# Nanobody variants against a DUF3291 domain-containing protein

Target, a DUF3291 domain-containing protein from Actinomycetes: MPTLPWIPAAQAAPTSEVVVMASRFRVRGLRHVLLFFIDSMRVLAQMRKADGAVGVSLVAHPLRREFATLSAWRDRAALDAAVRGEPHRSVMRRQRAAMADSAFRFWTTPAESLPLT

Starting nanobody, numbered sequentially along the chain: DVQLVESGGGLVQAGGSLRLSCAASGFTIDEYAMYWGRQAPGKGREWVSGIYVIVDATAYASSVKGRFTISRDNAKNTLYLQMNNLKPEDTALYYCARDNGEDPYRSYWGQGTQVTVSS

Here is the predicted structure of the unmutated complex.
């Protein structure tokens, strides 16, 4: 079950292709979990309001120190502009020392396939 | 290096079932989004189902939801598509694909396996 269920932003036609970014983060210790969660919520709020955003979601597994985010975008340019913005850029810089590992993946999918289950 | 080899297609009567396999090499399937697509004669390619391991999720096109199931076996590095209650409109060349990892507009895909559903 997602910690923050799918929150739609701009509408997209069901058959239109959208760009999805998925990320997974694991923090080094449990002491980092709360601040990382708060920062993640701030970033998703920014991304949901960004131009071209279609939707966002978050899955947090605090005892495993893991967080997974999902965001969908009209195109890659909209995604790229949002990730260069604040607070995303500052959060990534601030949280670098707390992260044990991270992974990012990008693909396209028809808008009707969202939310993922 | 990246190779995807589909198998399991064939001729089946309406209402029947098939399981497609996609043997992957050159990468491990638990690191990338993977999906099945299909192309019917005279039509463009249609996305069918995807499995998105980073977020532990799946998705299906509305035309196949409830009838098709995507799955994987990490030990065999193989992706599957279980197709039940097949209909003539499911007739197509089925191919599996892997995302590029960074460029969402480019995928690697196999040569495909033909599925033909007769009435």
């Amino acid at each position: 079950m997602p910690t923050l269920p799918w929150i739609p932003a701009a509408q997209a036609a069901p058959t239109s292709e959208v760009v999805v970014m998925a990320s997974r983060f694991r923090v080094r210790g449990l002491r980092h979990v709360l601040l990382f969660f708060i920062d993640s919520m701030r970033v998703l709020a920014q991304m949901r309001k960004a131009d071209g955003a279609v939707g966002v979601s978050l899955v947090a597994h605090p005892l495993r120190r893991e967080f997974a985010t999902l965001s969908a975008w009209r195109d890659r340019a909209a995604l790229d502009a949002a990730v260069r913005g604040e607070p995303h850029r500052s959060v990534m810089r601030r949280q670098r020392a707390a992260m044990a590992d991270s992974a990012f993946r990008f693909w396209t999918t028809p808008a009707e396939s969202l939310p993922l289950t | 290096d990246v190779q995807l080899v589909e198998s399991g297609g064939g001729l089946v009567q309406a209402g029947g079932s098939l399981r497609l396999s996609c043997a992957a090499s050159g990468f491990t399937i638990d690191e990338y989004a993977m999906y099945w697509g299909r192309q019917a004669p005279g039509k463009g390619r249609e996305w069918v189902s995807g499995i998105y391991v980073i977020v532990d999720a799946t998705a299906y096109a509305s035309s196949v939801k409830g009838r098709f199931t995507i799955s994987r076996d990490n030990a065999k590095n193989t992706l599957y598509l279980q197709m039940n209650n097949l209909k003539p409109e499911d007739t197509a060349l089925y191919y599996c694909a892997r995302d590029n990892g960074e460029d969402p507009y480019r995928s690697y895909w196999g040569q495909g396996t033909q599925v033909t559903v007769s009435s």

Structures and binding changes alike come from computational prediction, not from the lab.

## CDR2 and CDR3 along the target's C-terminal segment

The first variant, A57I with E102M, is a large predicted loss for binding relative to the starting template. In the template, binder A57 rests against target L116, and the backbone of binder E102 hydrogen-bonds to target R76. The variant cannot be placed reliably on the target, so its contacts offer no explanation.

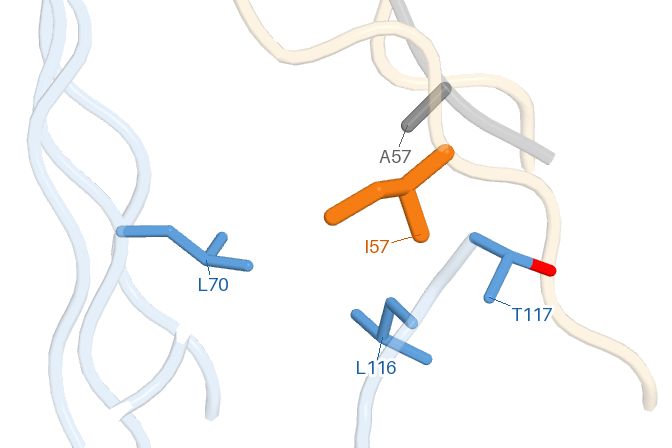
A57I near target L70, L116 and T117, with the old side chain gray, the new one orange and target residues blue. Only one of the repeated predictions is pictured each time, with dashes for its possible hydrogen bonds; the text goes by what most predictions agree on, which may be fewer bonds.

With Y52P and D103Y applied, binding is expected to be greatly reduced. Binder Y52 lies against target W107 and L116, whereas binder D103 has no lasting partner. No dependable complex emerges. Proline removes an aromatic surface and restricts the CDR2 backbone, a plausible cost that cannot be separated from that of D103Y.

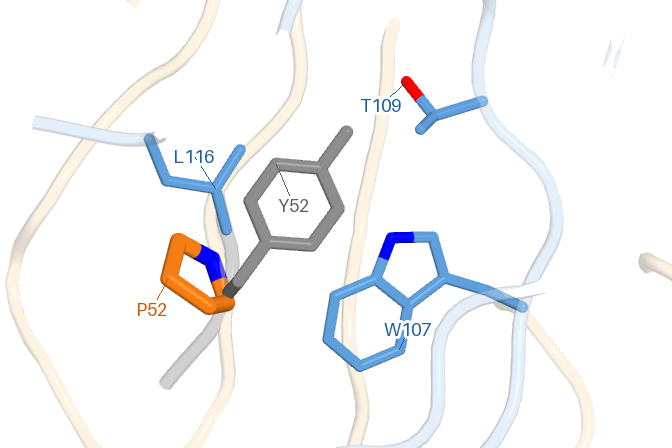
Y52P laid onto the template's pose, near target W107, T109 and L116.

T58R with S107R strengthens predicted binding. Binder position 58 gives up a backbone hydrogen bond with target T117 and now only grazes it. Binder position 107, previously without a steady contact, hydrogen-bonds to target T108, including its backbone. Arginine's reach there may explain the gain, although neither mutation is tested alone. Both enter the template.

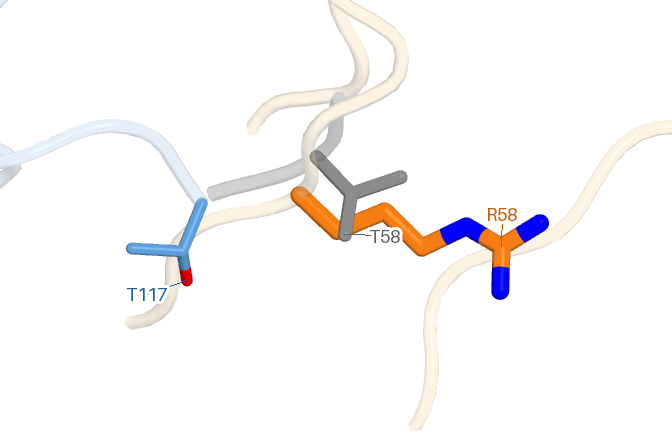
T58R beside target T117.

## The loops facing the target's strands

Put simply, A33I with R107S is predicted to make the binder stick much less tightly. Binder A33 sits against target W107, where a branched side chain may not fit, and serine at binder position 107 probably cannot keep arginine's bonds to target T108. Both readings are tentative because the variant's placement is uncertain.

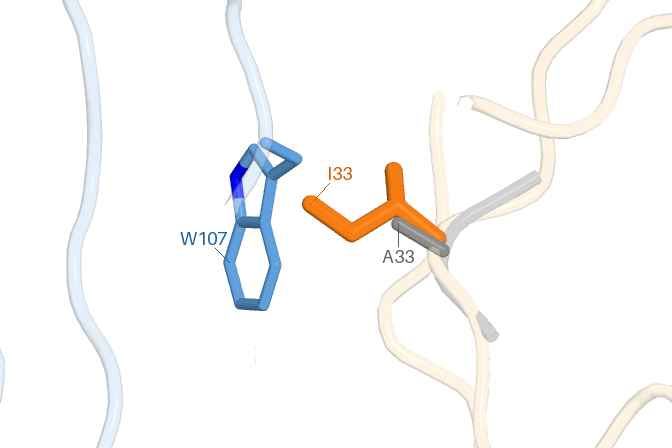
A33I laid onto the template's pose, beside target W107.

Following I54Q, modelled binding is reduced. Binder I54 covers target A22, S23, R24, F104 and R105, while glutamine keeps only A22 and R105. A new contact between binder Y32 and target R105 does not compensate. This patch, which spans two strands, appears to suit a hydrophobic side chain better than a flexible amide.

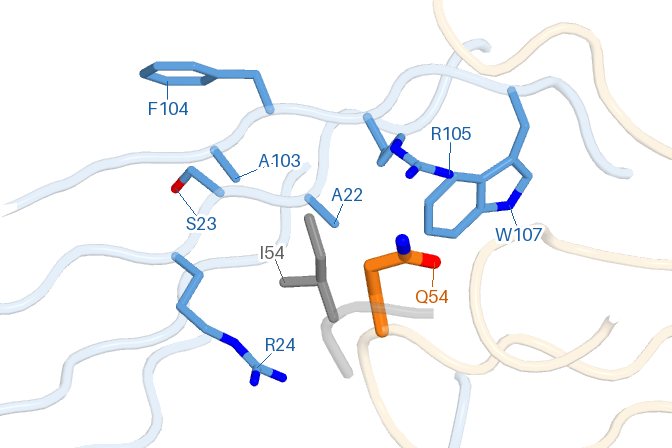
I54Q among target A22, S23, R24, F104 and R105.

D99F with P104N is a large computed loss for binding. Binder D99 only brushes target F106 and W107. Binder P104 nestles against both and against target V19, and its backbone hydrogen-bonds to target T108. The variant has no well-defined binding mode. Asparagine may loosen this nonpolar contact, phenylalanine may crowd it, or both.

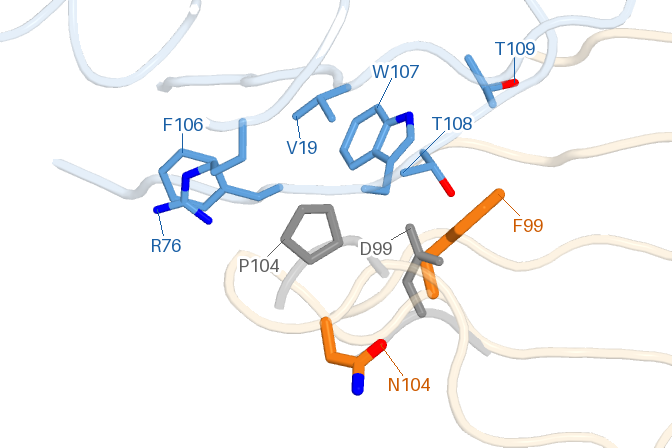
P104N and D99F laid onto the template's pose, near target V19, F106, W107 and T108.

With I54Y and Y105D applied, predicted binding is reduced. Binder Y54 keeps isoleucine's partners and adds target A103. Aspartate at binder position 105, however, loses tyrosine's packing against target V19, R76 and T108 and its hydrogen bond to the R76 backbone. The binder also shifts, and its Y52 trades target T109 and L116 for L70. Losing the CDR3 ring may outweigh any benefit at position 54.

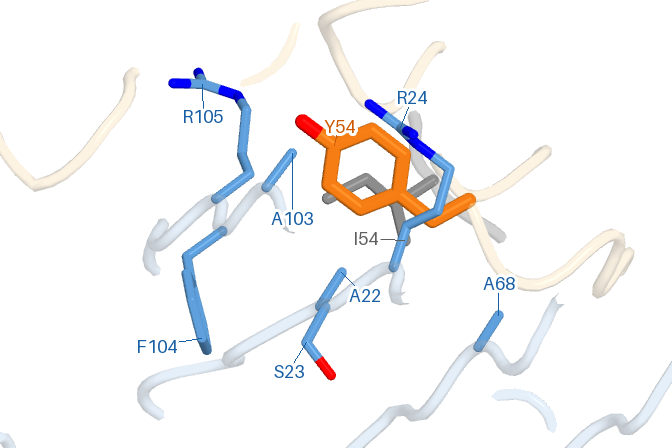
I54Y among target A22, S23, R24, A103, F104 and R105.

D99S greatly strengthens modelled binding. Serine, like aspartate, only skims target F106 and W107, so its own contacts do not explain the change. Elsewhere, binder Y52 gains packing against target T109, and binder V53 against target W107. One interpretation is that a small neutral residue avoids the cost of partly burying a charge beside aromatic rings. S99 joins the template.

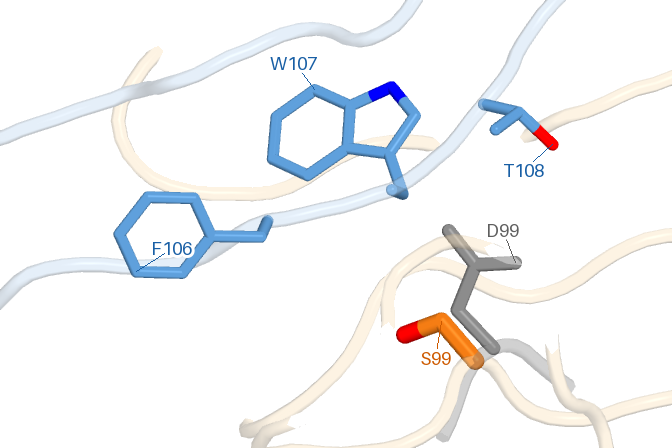
D99S beside target F106, W107 and T108.

## Contacts around target V19, T108 and T109

E31Y with Y105W is expected to make the binder stick far less tightly. Binder Y31 retains the backbone hydrogen bond to target R105 and adds packing against it. Binder W105 still meets target V19 and T108 and reaches E17 and D75, but loses both the packing and the hydrogen bond with R76. Binder E102 and P104 also let go of target R76, which suggests that the bulkier ring, lacking a hydroxyl, unsettles this side of CDR3. A cost from E31Y is not excluded.

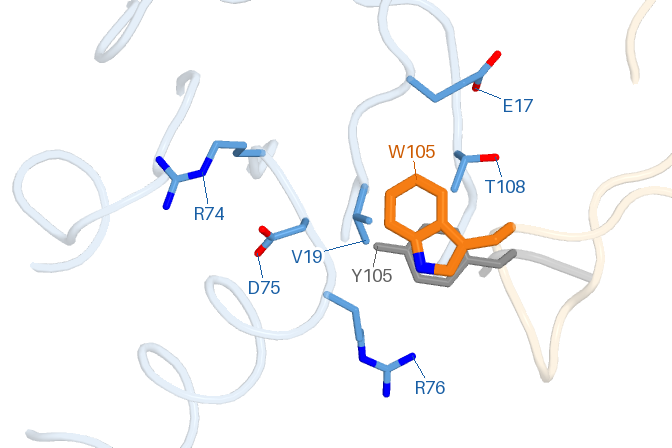
Y105W among target E17, V19, D75, R76 and T108.

Following Y35F, Y52F, S99I and E102D, computed binding is sharply reduced. Removing the hydroxyls eliminates hydrogen bonds from binder Y35 to the target T108 backbone and from binder Y52 to target T109. Binder I99 presses against target R105 and W107, which binder V53 no longer touches, while binder D102 keeps the backbone bond to target R76. The template's salt bridge between binder R107 and target E17 also disappears. New hydrogen bonds to target T117 and E112 apparently fail to offset these losses.

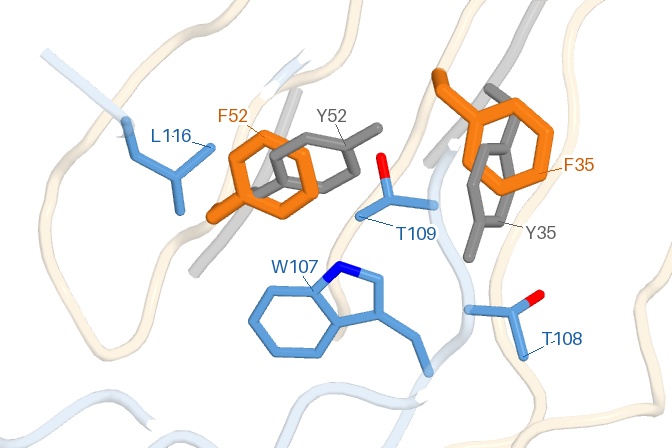
Y52F and Y35F near target W107, T108, T109 and L116.

Y52F with R107I is a large predicted loss for binding. Binder F52 stays against target W107 and L116 but loses T109. Isoleucine at binder position 107 makes no steady contact, forfeiting the salt bridge to target E17 and the hydrogen bond to target T108. Each mutation removes polar interactions without replacing them, so either could contribute.

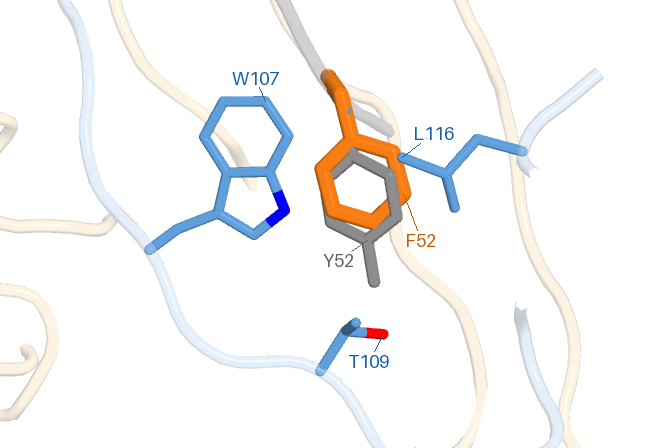
Y52F near target W107, T109 and L116.

With P104Q applied, binding is expected to be much reduced. Binder P104 fits among target V19, R76, F106 and W107, and the glutamine variant finds no reliable position on the target. This single mutation shows that the proline matters in the model, probably because its compact ring both fills the site and holds CDR3 in shape.

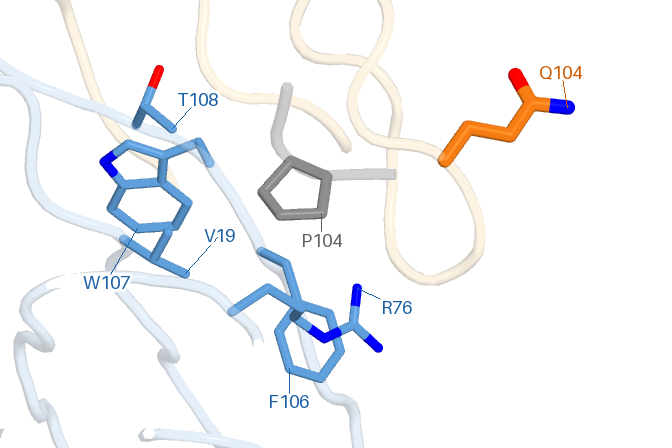
P104Q laid onto the template's pose, among target V19, R76, F106 and W107.

The combination of I54Y, A59S, Y105H and R107H weakens predicted binding. Binder Y54 extends its patch to target A103 and F104, and binder S59 touches target S113 as alanine does. Binder H105, however, loses all of tyrosine's steady contacts, and binder H107 only grazes target T108, with no salt bridge to E17. Binder Y35 and Y52 also lose their hydrogen bonds to the target. Again, broader coverage at position 54 seems unable to make up for losses elsewhere.

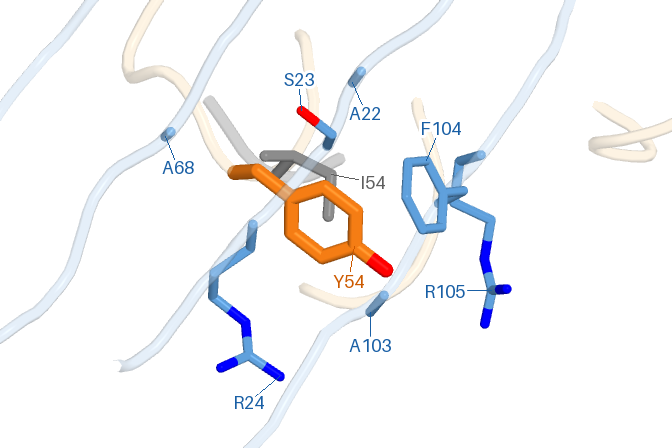
I54Y near target A22, R24, A68, A103, F104 and R105.

## The surface surrounding target W107

Together, Y35G, Y52F, V53I and A59L are predicted to make the binder stick more tightly. Binder G35 loses the bond to the target T108 backbone, and binder I53 leaves target R105 and W107, but the binder settles into a different position. Its F52 moves from target T109 and L116 to V20, A22 and R105 while keeping W107. Binder L59 spans target T109 and S113, and binder W47 also reaches T109.

Earlier variants containing Y52F fare poorly, so context probably matters. Removing the side chain at binder position 35 may allow the shift that gives phenylalanine a largely nonpolar site. No mutation can be credited alone, and all four enter the template.

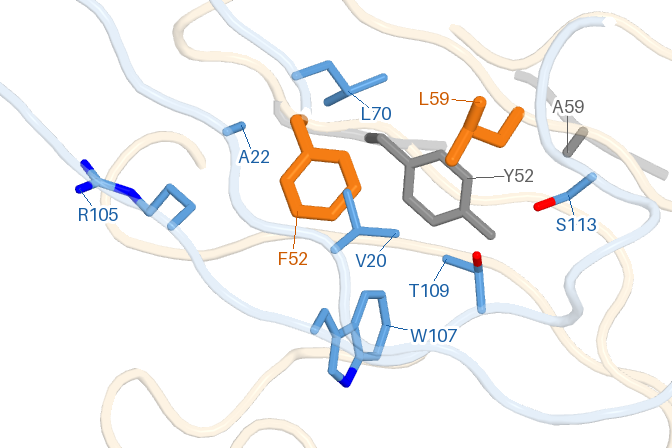
Y52F and A59L among target V20, A22, R105, W107, T109 and S113.

Following M34F, P104L, R106K and R107Y, modelled binding is greatly reduced. In the template, binder M34 lightly touches target W107, and the backbone of binder R106 hydrogen-bonds to it. Binder P104 occupies its site and pairs with the target T108 backbone, while binder R107 engages target E17, W107 and T108. The variant yields no trustworthy complex. Losing the proline is a likely factor, given P104Q, but the other mutations may add to it.

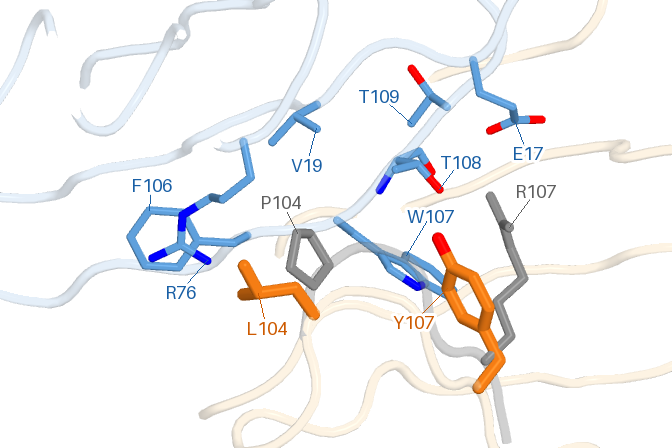
P104L and R107Y laid onto the template's pose, near target E17, V19, W107 and T108.

The set F52Y, I54F, L59A and R107K is a computed loss for binding. The binder shifts, and its Y52 regains target L116 and the hydrogen bond to T109 while leaving V20, A22 and R105. Binder F54 adds target A22 and R24, but binder A59 and W47 lose target T109. Binder K107 keeps only a hydrogen bond to target T108, suggesting that positive charge alone does not reproduce arginine's contacts. The template is retained.

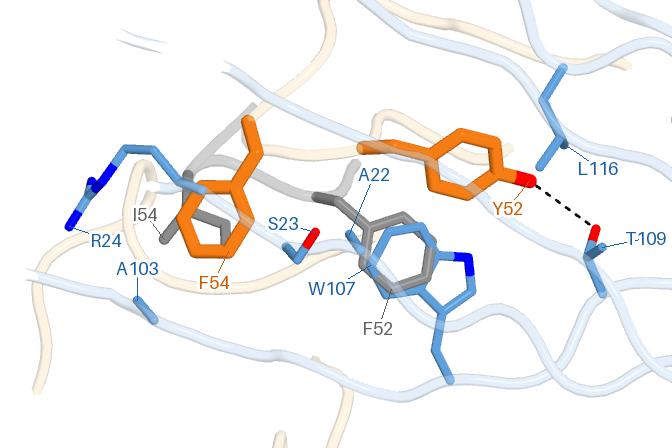
I54F and F52Y near target A22, R24, W107, T109 and L116.

## The whole interface

The best design carries Y35G, Y52F, V53I, T58R, A59L, D99S and S107R, and is predicted to bind far better than the starting nanobody, with a confidently modelled interface.

Final sequence: DVQLVESGGGLVQAGGSLRLSCAASGFTIDEYAMGWGRQAPGKGREWVSGIFIIVDARLYASSVKGRFTISRDNAKNTLYLQMNNLKPEDTALYYCARSNGEDPYRRYWGQGTQVTVSS

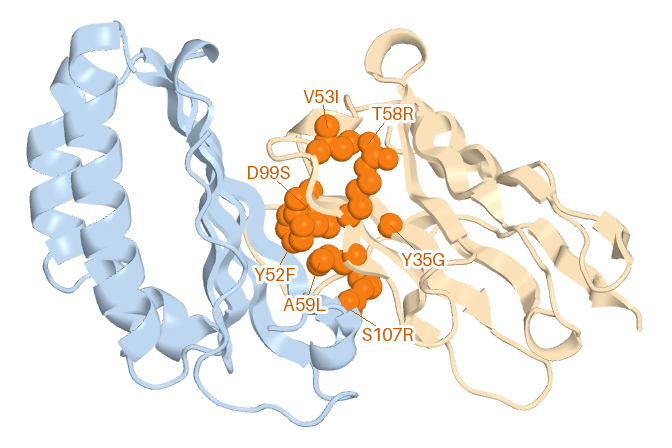
The final complex, with the target pale blue, the binder pale orange and side chains that differ from the start as orange spheres.

The predictions favor a binder that surrounds target W107 and lays CDR3 along the strand carrying it. In CDR3, they favor proline at 104 against target V19, F106 and W107, and a small neutral serine at 99, both supported by single mutations. Combined mutations also point to tyrosine at binder position 105, bonding to the target R76 backbone, and arginine at 107, linking target E17 and T108.

In CDR2, the predictions favor a hydrophobic residue at binder position 54, where isoleucine outperforms glutamine and aromatic rings remain untested alone. Phenylalanine at 52, against target V20, A22 and W107, and leucine at 59, against target T109 and S113, are favored as a set with binder G35 and I53.

The binder changes to avoid, on these predictions, are replacing P104, placing aspartate at 99 and putting a polar amide at 54. With less certainty, the same applies to replacing Y105 or R107, even with similar residues, and to removing the hydroxyl at 52 without the accompanying mutations.